Changing a nanobody against an Oceanospirillum thioredoxin family protein

The nanobody covers a surface formed by the target's C-terminal helix, the edge of a neighbouring strand and nearby loops and helical turns. The target is a thioredoxin family protein from Oceanospirillum, possibly one domain of it. All structures and binding effects here come from modelling, and none is an experimental finding.

Target sequence: MNKYIEANSLDEMNTSSGLAFLLFSTPNCGVCDALKLKLPRWSKAQGYNARFLWLDLSRFPEACSLFQVLSVPTLIVKLDRQELSRQVRHINLHLLQEQVSRSIAIWSQAD

Starting nanobody: EVQLVESGGGVVQPGGSLRLSCVASRIISDTQPMAWYRQTPGNQRDWLATIVSVRLPVYADSVKGRFTVSRDNAKNTVYLQMNSLRPEDTALYYCRDKRSGYWGQGTLVTVSS

Co-folded model of the target and the binder:
């Protein structure tokens, strides 16, 4: 069963391979905690078969500048090194699905 | 590096169907993106479909509803099911591993009356 795993380094968030749902959070973020449960279940229903990593910004304040994260929750969906979608504060799963599909199409054509 | 071998091309009448296969020389992970392209003489390769995981296919508008990309990771194989074929679908069809950028050698599809 897929679930969110806490990243222990910025490199884990930056160099993840395959399809990955990267969640930036803080300890006192109830929405972030809810997303850690909701996103893997939703992703399984979509068939995304992805890795789920979250980072505690209080432990890694450098992540704000490195990943351009300004608030929590921030969700970045990547395929290898390619960012497919980024959503901040208010996560819209329908929009997420559309953004992922569109980014894959653009990436496929740009080659 | 990955070697990709396409097969299943041939001659078919308009309205017919073909299923193309792309076999990879090493194990393809569930999330390794694989894609299909086609090329006609004098033109650039056109993107048709990309499949990231078993249930994450994405299609070009020109083939949506007629073509279906799928994968069988146990067989290291990606498929392109082509239905309702038209003469303008005549092309050399290529499989590509989007992670490595490697192309196969292609399989020819001819749709003729």
């Amino acid at each position: 069963m897929n679930k969110y795993i806490e990243a222990n380094s910025l490199d884990e968030m930056n160099t993840s391979s395959g399809l990955a749902f990267l969640l930036f959070s803080t300890p006192n973020c109830g929405v972030c905690d809810a997303l850690k449960l909701k996103l893997p279940r939703w992703s399984k229903a979509q068939g995304y078969n992805a890795r789920f990593l979250w980072l505690d910004l209080s432990r890694f304040p450098e992540a704000c500048s490195l990943f351009q994260v300004l608030s929590v929750p921030t969700l970045i969906v990547k395929l290898d090194r390619q960012e497919l979608s980024r959503q901040v504060r208010h996560i819209n799963l329908h929009l997420l699905q559309e953004q992922v599909s569109r980014s894959i199409a653009i990436w496929s054509q740009a080659d | 590096e990955v070697q990709l071998v396409e097969s299943g091309g041939g001659v078919v009448q308009p309205g017919g169907s073909l299923r193309l296969s792309c076999v990879a020389s090493r194990i393809i992970s569930d999330t390794q993106p694989m894609a299909w392209y086609r090329q006609t003489p004098g033109n650039q390769r056109d993107w048709l479909a990309t499949i990231v995981s078993v249930r994450l296919p994405v299609y070009a508008d020109s083939v949506k509803g007629r073509f279906t990309v799928s994968r069988d990771n146990a067989k290291n194989t990606v498929y392109l099911q082509m239905n309702s074929l038209r003469p303008e679908d005549t092309a050399l069809y290529y499989c590509r591993d989007k992670r490595s950028g490697y192309w196969g050698q292609g399989t020819l599809v001819t749709v003729s009356s």

Residues are numbered sequentially along each chain, not by an antibody scheme. Every change is made in the binder. Each candidate is built from and compared with the template, the best design so far, which is initially the starting nanobody.

1. What does R99E do in CDR3, where the arginine forms a salt bridge with target D80? Prediction: It is harmful to binding. The glutamate puts a negative charge beside D80, so repulsion probably replaces attraction. Contacts also shift elsewhere, with binder P33 losing target L79 and binder T50 losing target I104.

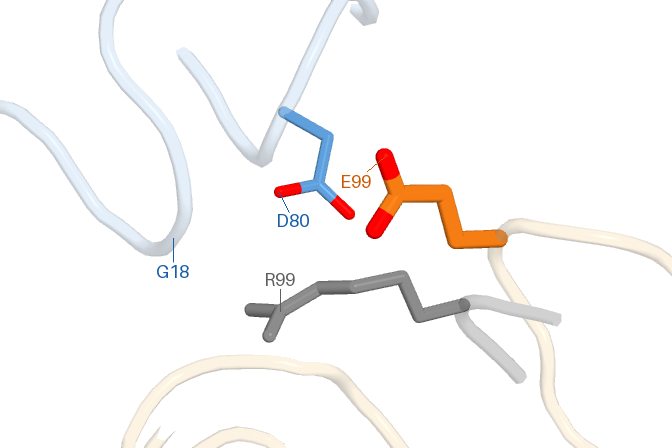
R99E near target G18 and D80, with the old side chain gray, the new one orange and target residues blue. Each close-up shows one of several predicted models, with close polar atoms joined by dashes; only those that persist from model to model count as bonds in the text.

2. T31 in CDR1 rests against target L19 and N49. How does T31Y fare? Prediction: It greatly impairs binding. The model cannot place this candidate reliably on the target, perhaps because the broad aromatic ring has too little room beside these residues.

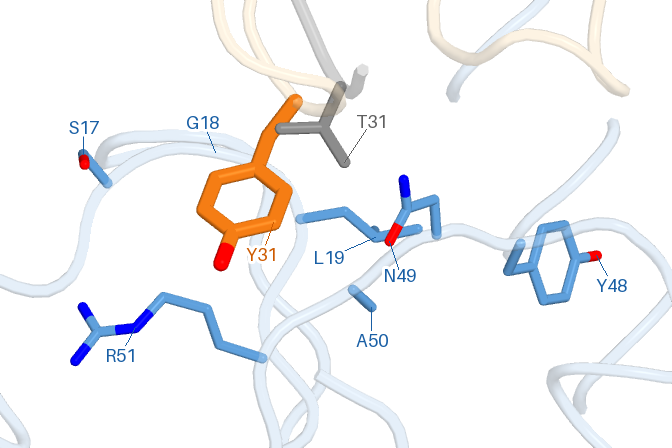
T31Y with target residues including G18, L19, Y48 and N49.

3. R55 in CDR2 lies against target G47. What follows from R55Y? Prediction: The change is strongly deleterious, and no dependable binding arrangement emerges. A rigid ring may be harder to accommodate against this loop than a flexible arginine.

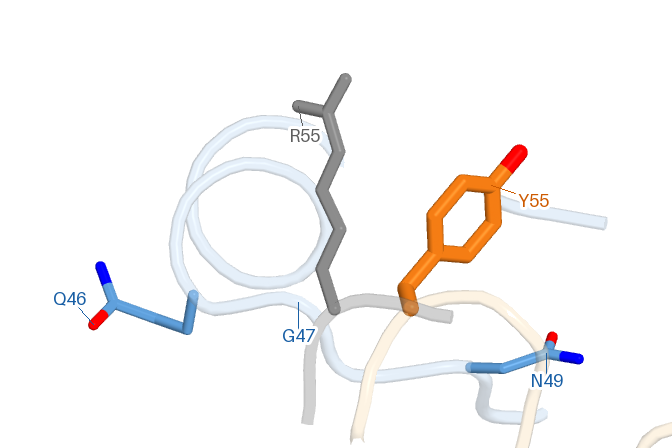
R55Y with target Q46, G47 and N49.

4. S53 in CDR2 only grazes target G47 and Y48. What is the effect of S53Q? Prediction: The candidate is far inferior by the score, and its position on the target is uncertain. The longer glutamine may crowd the loop where a serine fits.

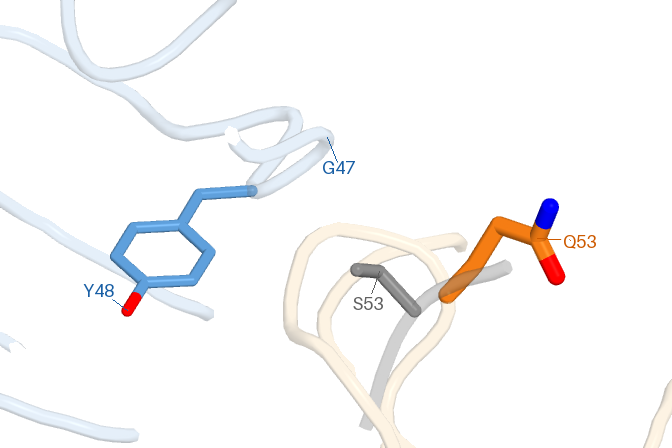
S53Q laid onto the template's pose, beside target G47 and Y48.

5. In CDR2, T50 touches target I104 and hydrogen-bonds to target S108, while in CDR3, K98 lies on target W107 and pairs with target D111. What happens with T50V and K98W together? Prediction: Binding is sharply diminished, with no reliable complex. Valine lacks the hydroxyl of threonine, and tryptophan is bulky and uncharged, but the pair does not reveal which change is responsible.

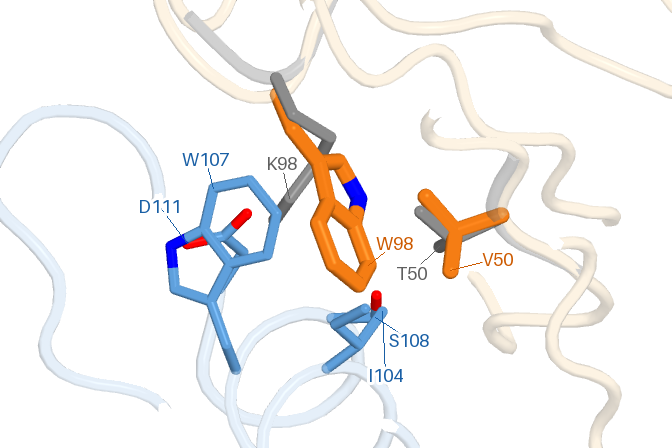
T50V and K98W laid onto the template's pose, with target I104, W107, S108 and D111.

6. What does K98M do, given the lysine's contact with target W107 and salt bridge to target D111? Prediction: It improves binding. Methionine gives up the salt bridge but lies against both W107 and S108 of the target. A flexible nonpolar chain probably suits this spot beside the tryptophan ring better than a charged one. This candidate becomes the template.

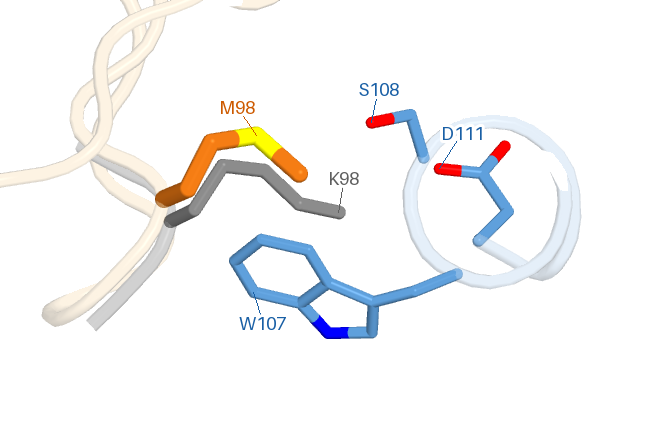
K98M with target W107, S108 and D111.

7. Binder R99 still pairs with target D80. How does R99F compare? Prediction: It is inferior by the score. The phenylalanine touches target L79, D80 and W107, and binder T31 gains contact with target L19. The added packing apparently does not make up for the lost charge pair.

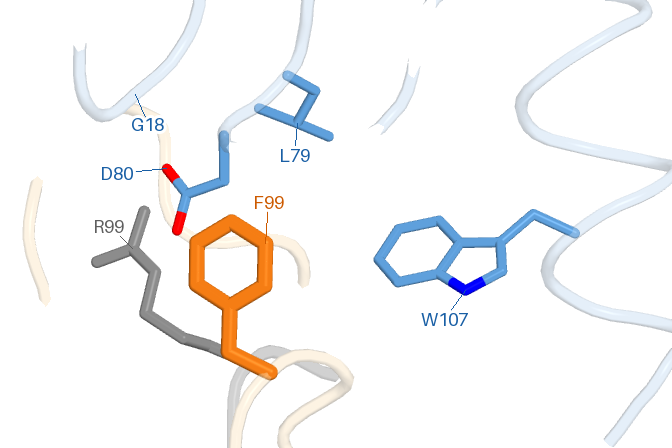
R99F with target G18, L79, D80 and W107.

8. P33 in CDR1 sits against target L79 and W107. What comes of P33K? Prediction: It is very harmful, leaving the model unsure how the proteins meet. Lysine would bring a long, charged chain into a hydrophobic patch, and losing proline may also loosen the loop.

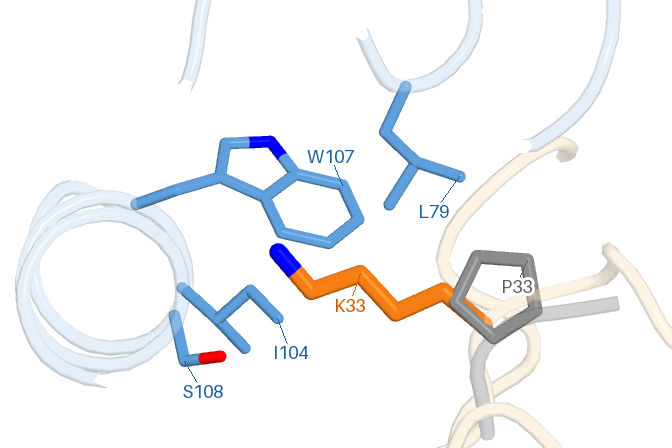
P33K laid onto the template's pose, with target L79, I104, W107 and S108.

9. Neither P57 in CDR2 nor S100 in CDR3 has a lasting contact with the target. What do P57A and S100H do together? Prediction: They are beneficial to binding. The new residues also make no consistent contact, but binder S53 gains a hydrogen bond to the backbone of target G47, and binder R99 settles against target D80. The loops may have adjusted, though neither change can be credited alone. Both enter the template.

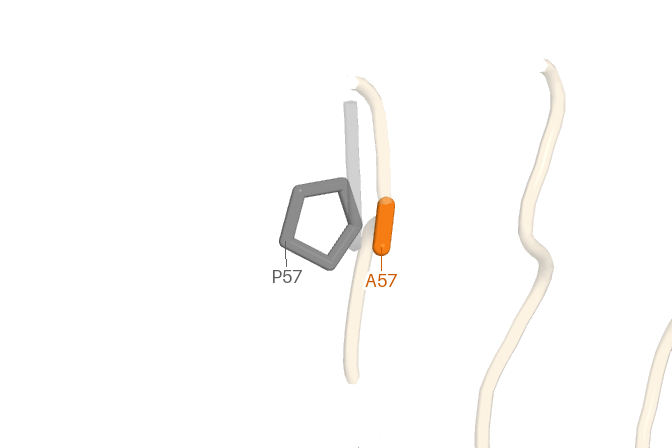
P57A, with no target residue near enough to be drawn.

10. Binder R55 now touches target G47 and hydrogen-bonds to the backbone of target A45. What is the result of R55G? Prediction: The change is neutral. Glycine makes a backbone-to-backbone hydrogen bond with G47, while binder S53 loses its own bond to that residue. The arginine side chain seems dispensable, but the template stays as it is.

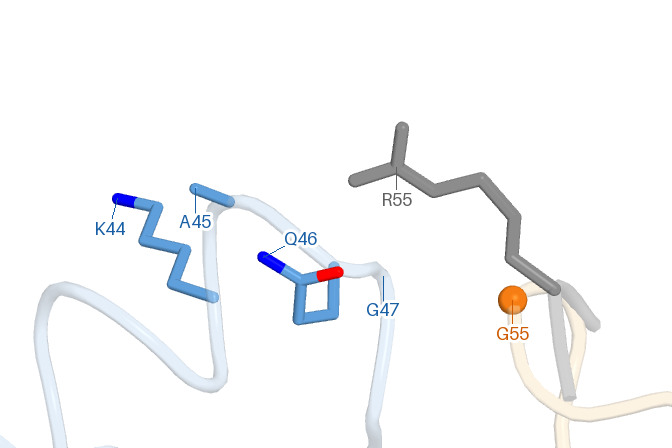
R55G with target K44, A45, Q46 and G47.

11. V52 in CDR2 contacts target L79 and I104, and R96 in CDR3 forms a salt bridge with target D111. How do V52Y and R96H fare together? Prediction: They severely impair binding, and no trustworthy complex is found. Tyrosine may overfill the valine's space, and the shorter, mostly uncharged histidine may forfeit the salt bridge. Either or both could be the cause.

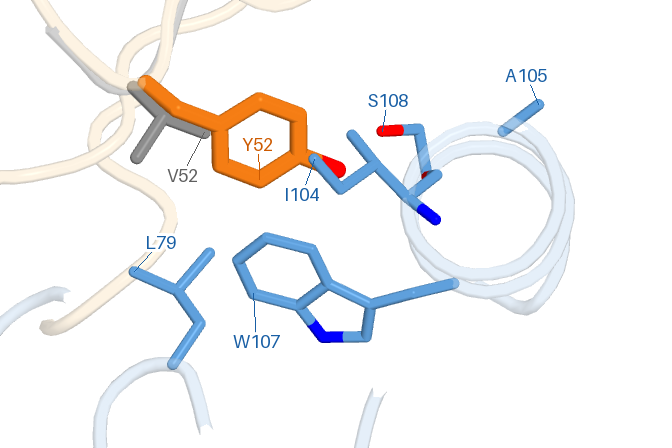
V52Y laid onto the template's pose, with target L79, I104, A105, W107 and S108.

12. L56 in CDR2 nestles against target Y48 and I104. What does L56F bring? Prediction: It boosts binding. Phenylalanine keeps those contacts and also reaches target V100, so the larger ring probably fills this hydrophobic recess more completely. The change is carried into the template.

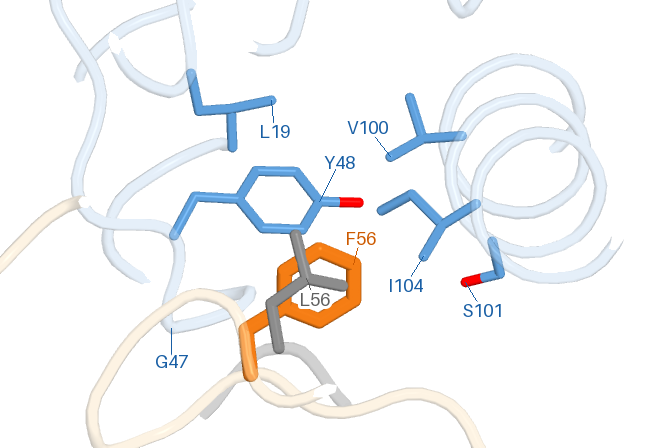
L56F with target residues including Y48, V100 and I104.

13. In this template, binder R55 touches target G47 and hydrogen-bonds to the backbone of target K44. What does R55D do? Prediction: It is harmless but brings no gain, so the template is unchanged. Aspartate still touches G47, without the bond to K44. As with glycine, the result suggests that positive charge matters little here.

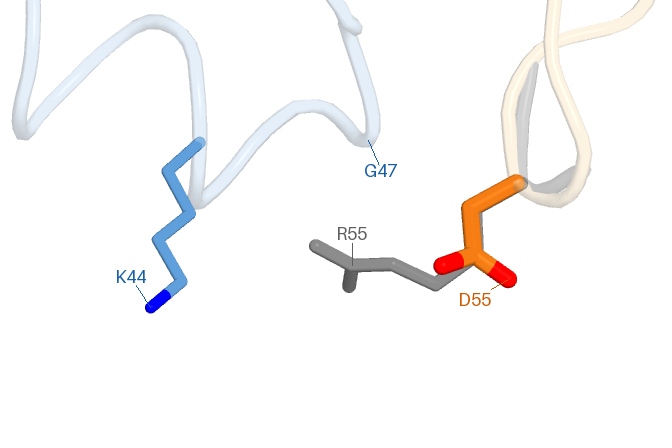
R55D with target K44 and G47.

14. Binder T31 now only brushes target G18, N49 and L79, while V58 in CDR2 rests on target S101, I104 and A105. What follows from T31N with V58N? Prediction: The pair is strongly deleterious, and the binder cannot be placed with confidence. A polar amide on the largely nonpolar helix face makes V58N a plausible cause, although neither change is tested alone.

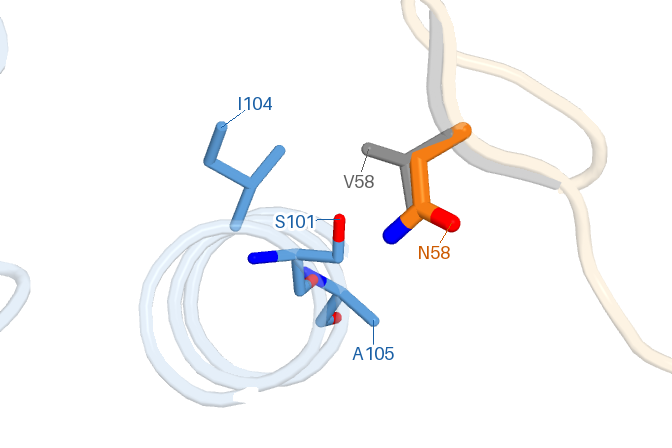
V58N laid onto the template's pose, with target S101, I104 and A105.

15. Starting from the same light contacts with target G18, N49 and L79, how does T31Q fare? Prediction: It is about level by the score, and the template stands. Glutamine merely skims target G18, N49 and R51. This peripheral site seems to accept a flexible polar chain, though it did not accept tyrosine in the starting design.

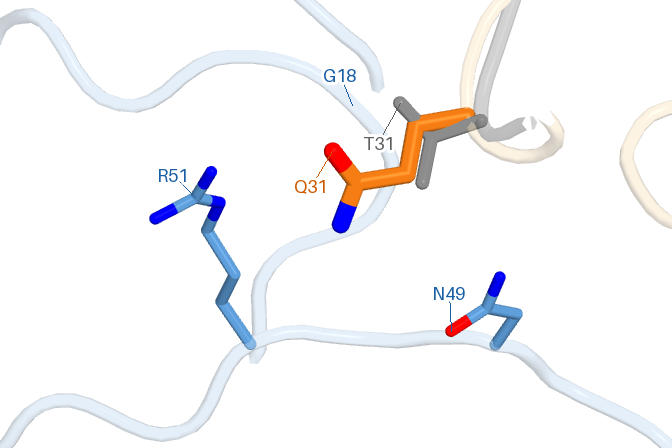
T31Q with target G18, N49 and R51.

16. Binder S53 now hydrogen-bonds to the backbone of target G47. What does S53Q do in this setting? Prediction: It diminishes binding. Glutamine instead touches target N49 and bonds to its backbone, and binder V52 gains contact with target I104. However, binder R55 loses its bond to target K44, while binder F56 and R99 lose packing against target I104 and D80, respectively. The longer chain probably nudges the interface out of its fit.

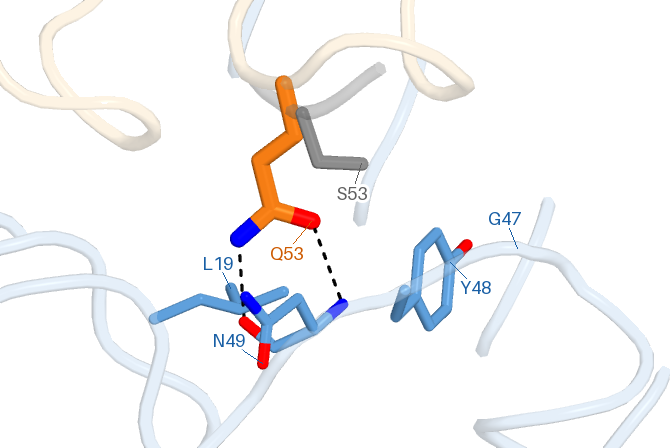
S53Q with target L19, G47, Y48 and N49.

17. Binder T50 touches target I104 and hydrogen-bonds to target S108. What is the effect of T50I? Prediction: It is highly harmful, with no convincing placement on the target. Isoleucine is larger and cannot make that hydrogen bond. The earlier candidate containing T50V also lacked the hydroxyl, which is consistent with this group being important.

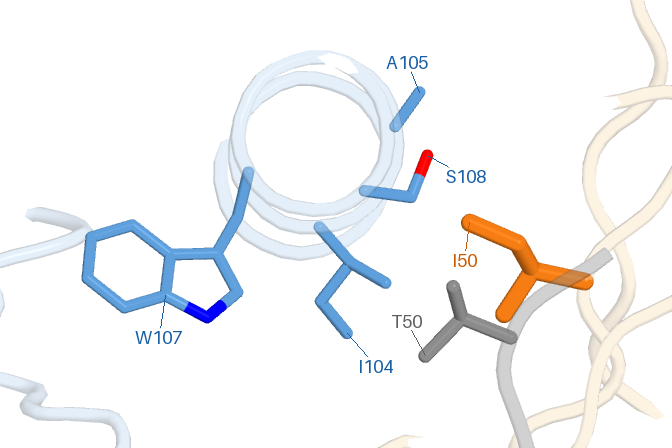
T50I laid onto the template's pose, with target I104, A105, W107 and S108.

18. Binder R55 contacts target G47 and the backbone of K44, and binder R99 pairs with target D80. What happens with R55G and R99Y together? Prediction: The candidate is far inferior by the score. Glycine scarcely meets target Q46 and G47, tyrosine touches D80 without a salt bridge, and binder S53 loses its bond to G47. R55G was neutral in an earlier template, so R99Y is the likelier cause, though the changes may interact.

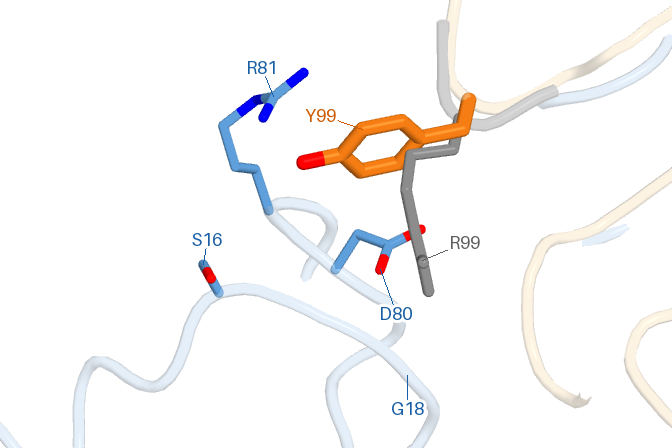
R99Y with target S16, G18, D80 and R81.

The best design overall is candidate 12, which carries L56F, P57A, K98M and S100H. It is far superior to the starting nanobody by the score, and its interface is modelled with confidence.

Final nanobody: EVQLVESGGGVVQPGGSLRLSCVASRIISDTQPMAWYRQTPGNQRDWLATIVSVRFAVYADSVKGRFTVSRDNAKNTVYLQMNSLRPEDTALYYCRDMRHGYWGQGTLVTVSS

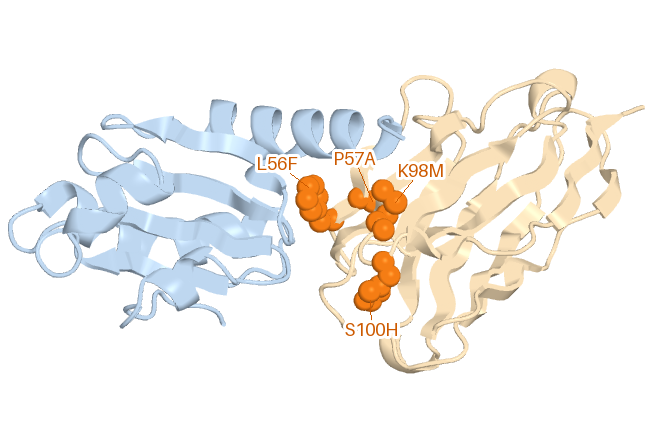
The final complex, with the target pale blue, the binder pale orange and side chains that differ from the start shown as orange spheres.

For this target, the predictions favor close nonpolar packing along the C-terminal helix and its neighbours. That means an aromatic ring at binder position 56 against target Y48, V100 and I104, and a flexible hydrophobic chain at 98 against target W107 and S108. Compact nonpolar residues complete the patch: binder P33 on target L79 and W107, V52 on L79, and V58 on S101, I104 and A105. Binder framework residues Y37 and W47, never changed here, also meet the helix around target S108.

The favored polar partners are threonine at binder position 50 for target S108, a small serine at 53 for the backbone of target G47, and arginine at 99 for target D80. Alanine at 57 and histidine at 100 are favored as a pair, apparently through an indirect effect. Binder positions 31 and 55 allow some variety, though not tyrosine. The predictions also argue against lysine at 33, isoleucine at 50, glutamine at 53, and acidic or aromatic replacements for the arginine facing D80.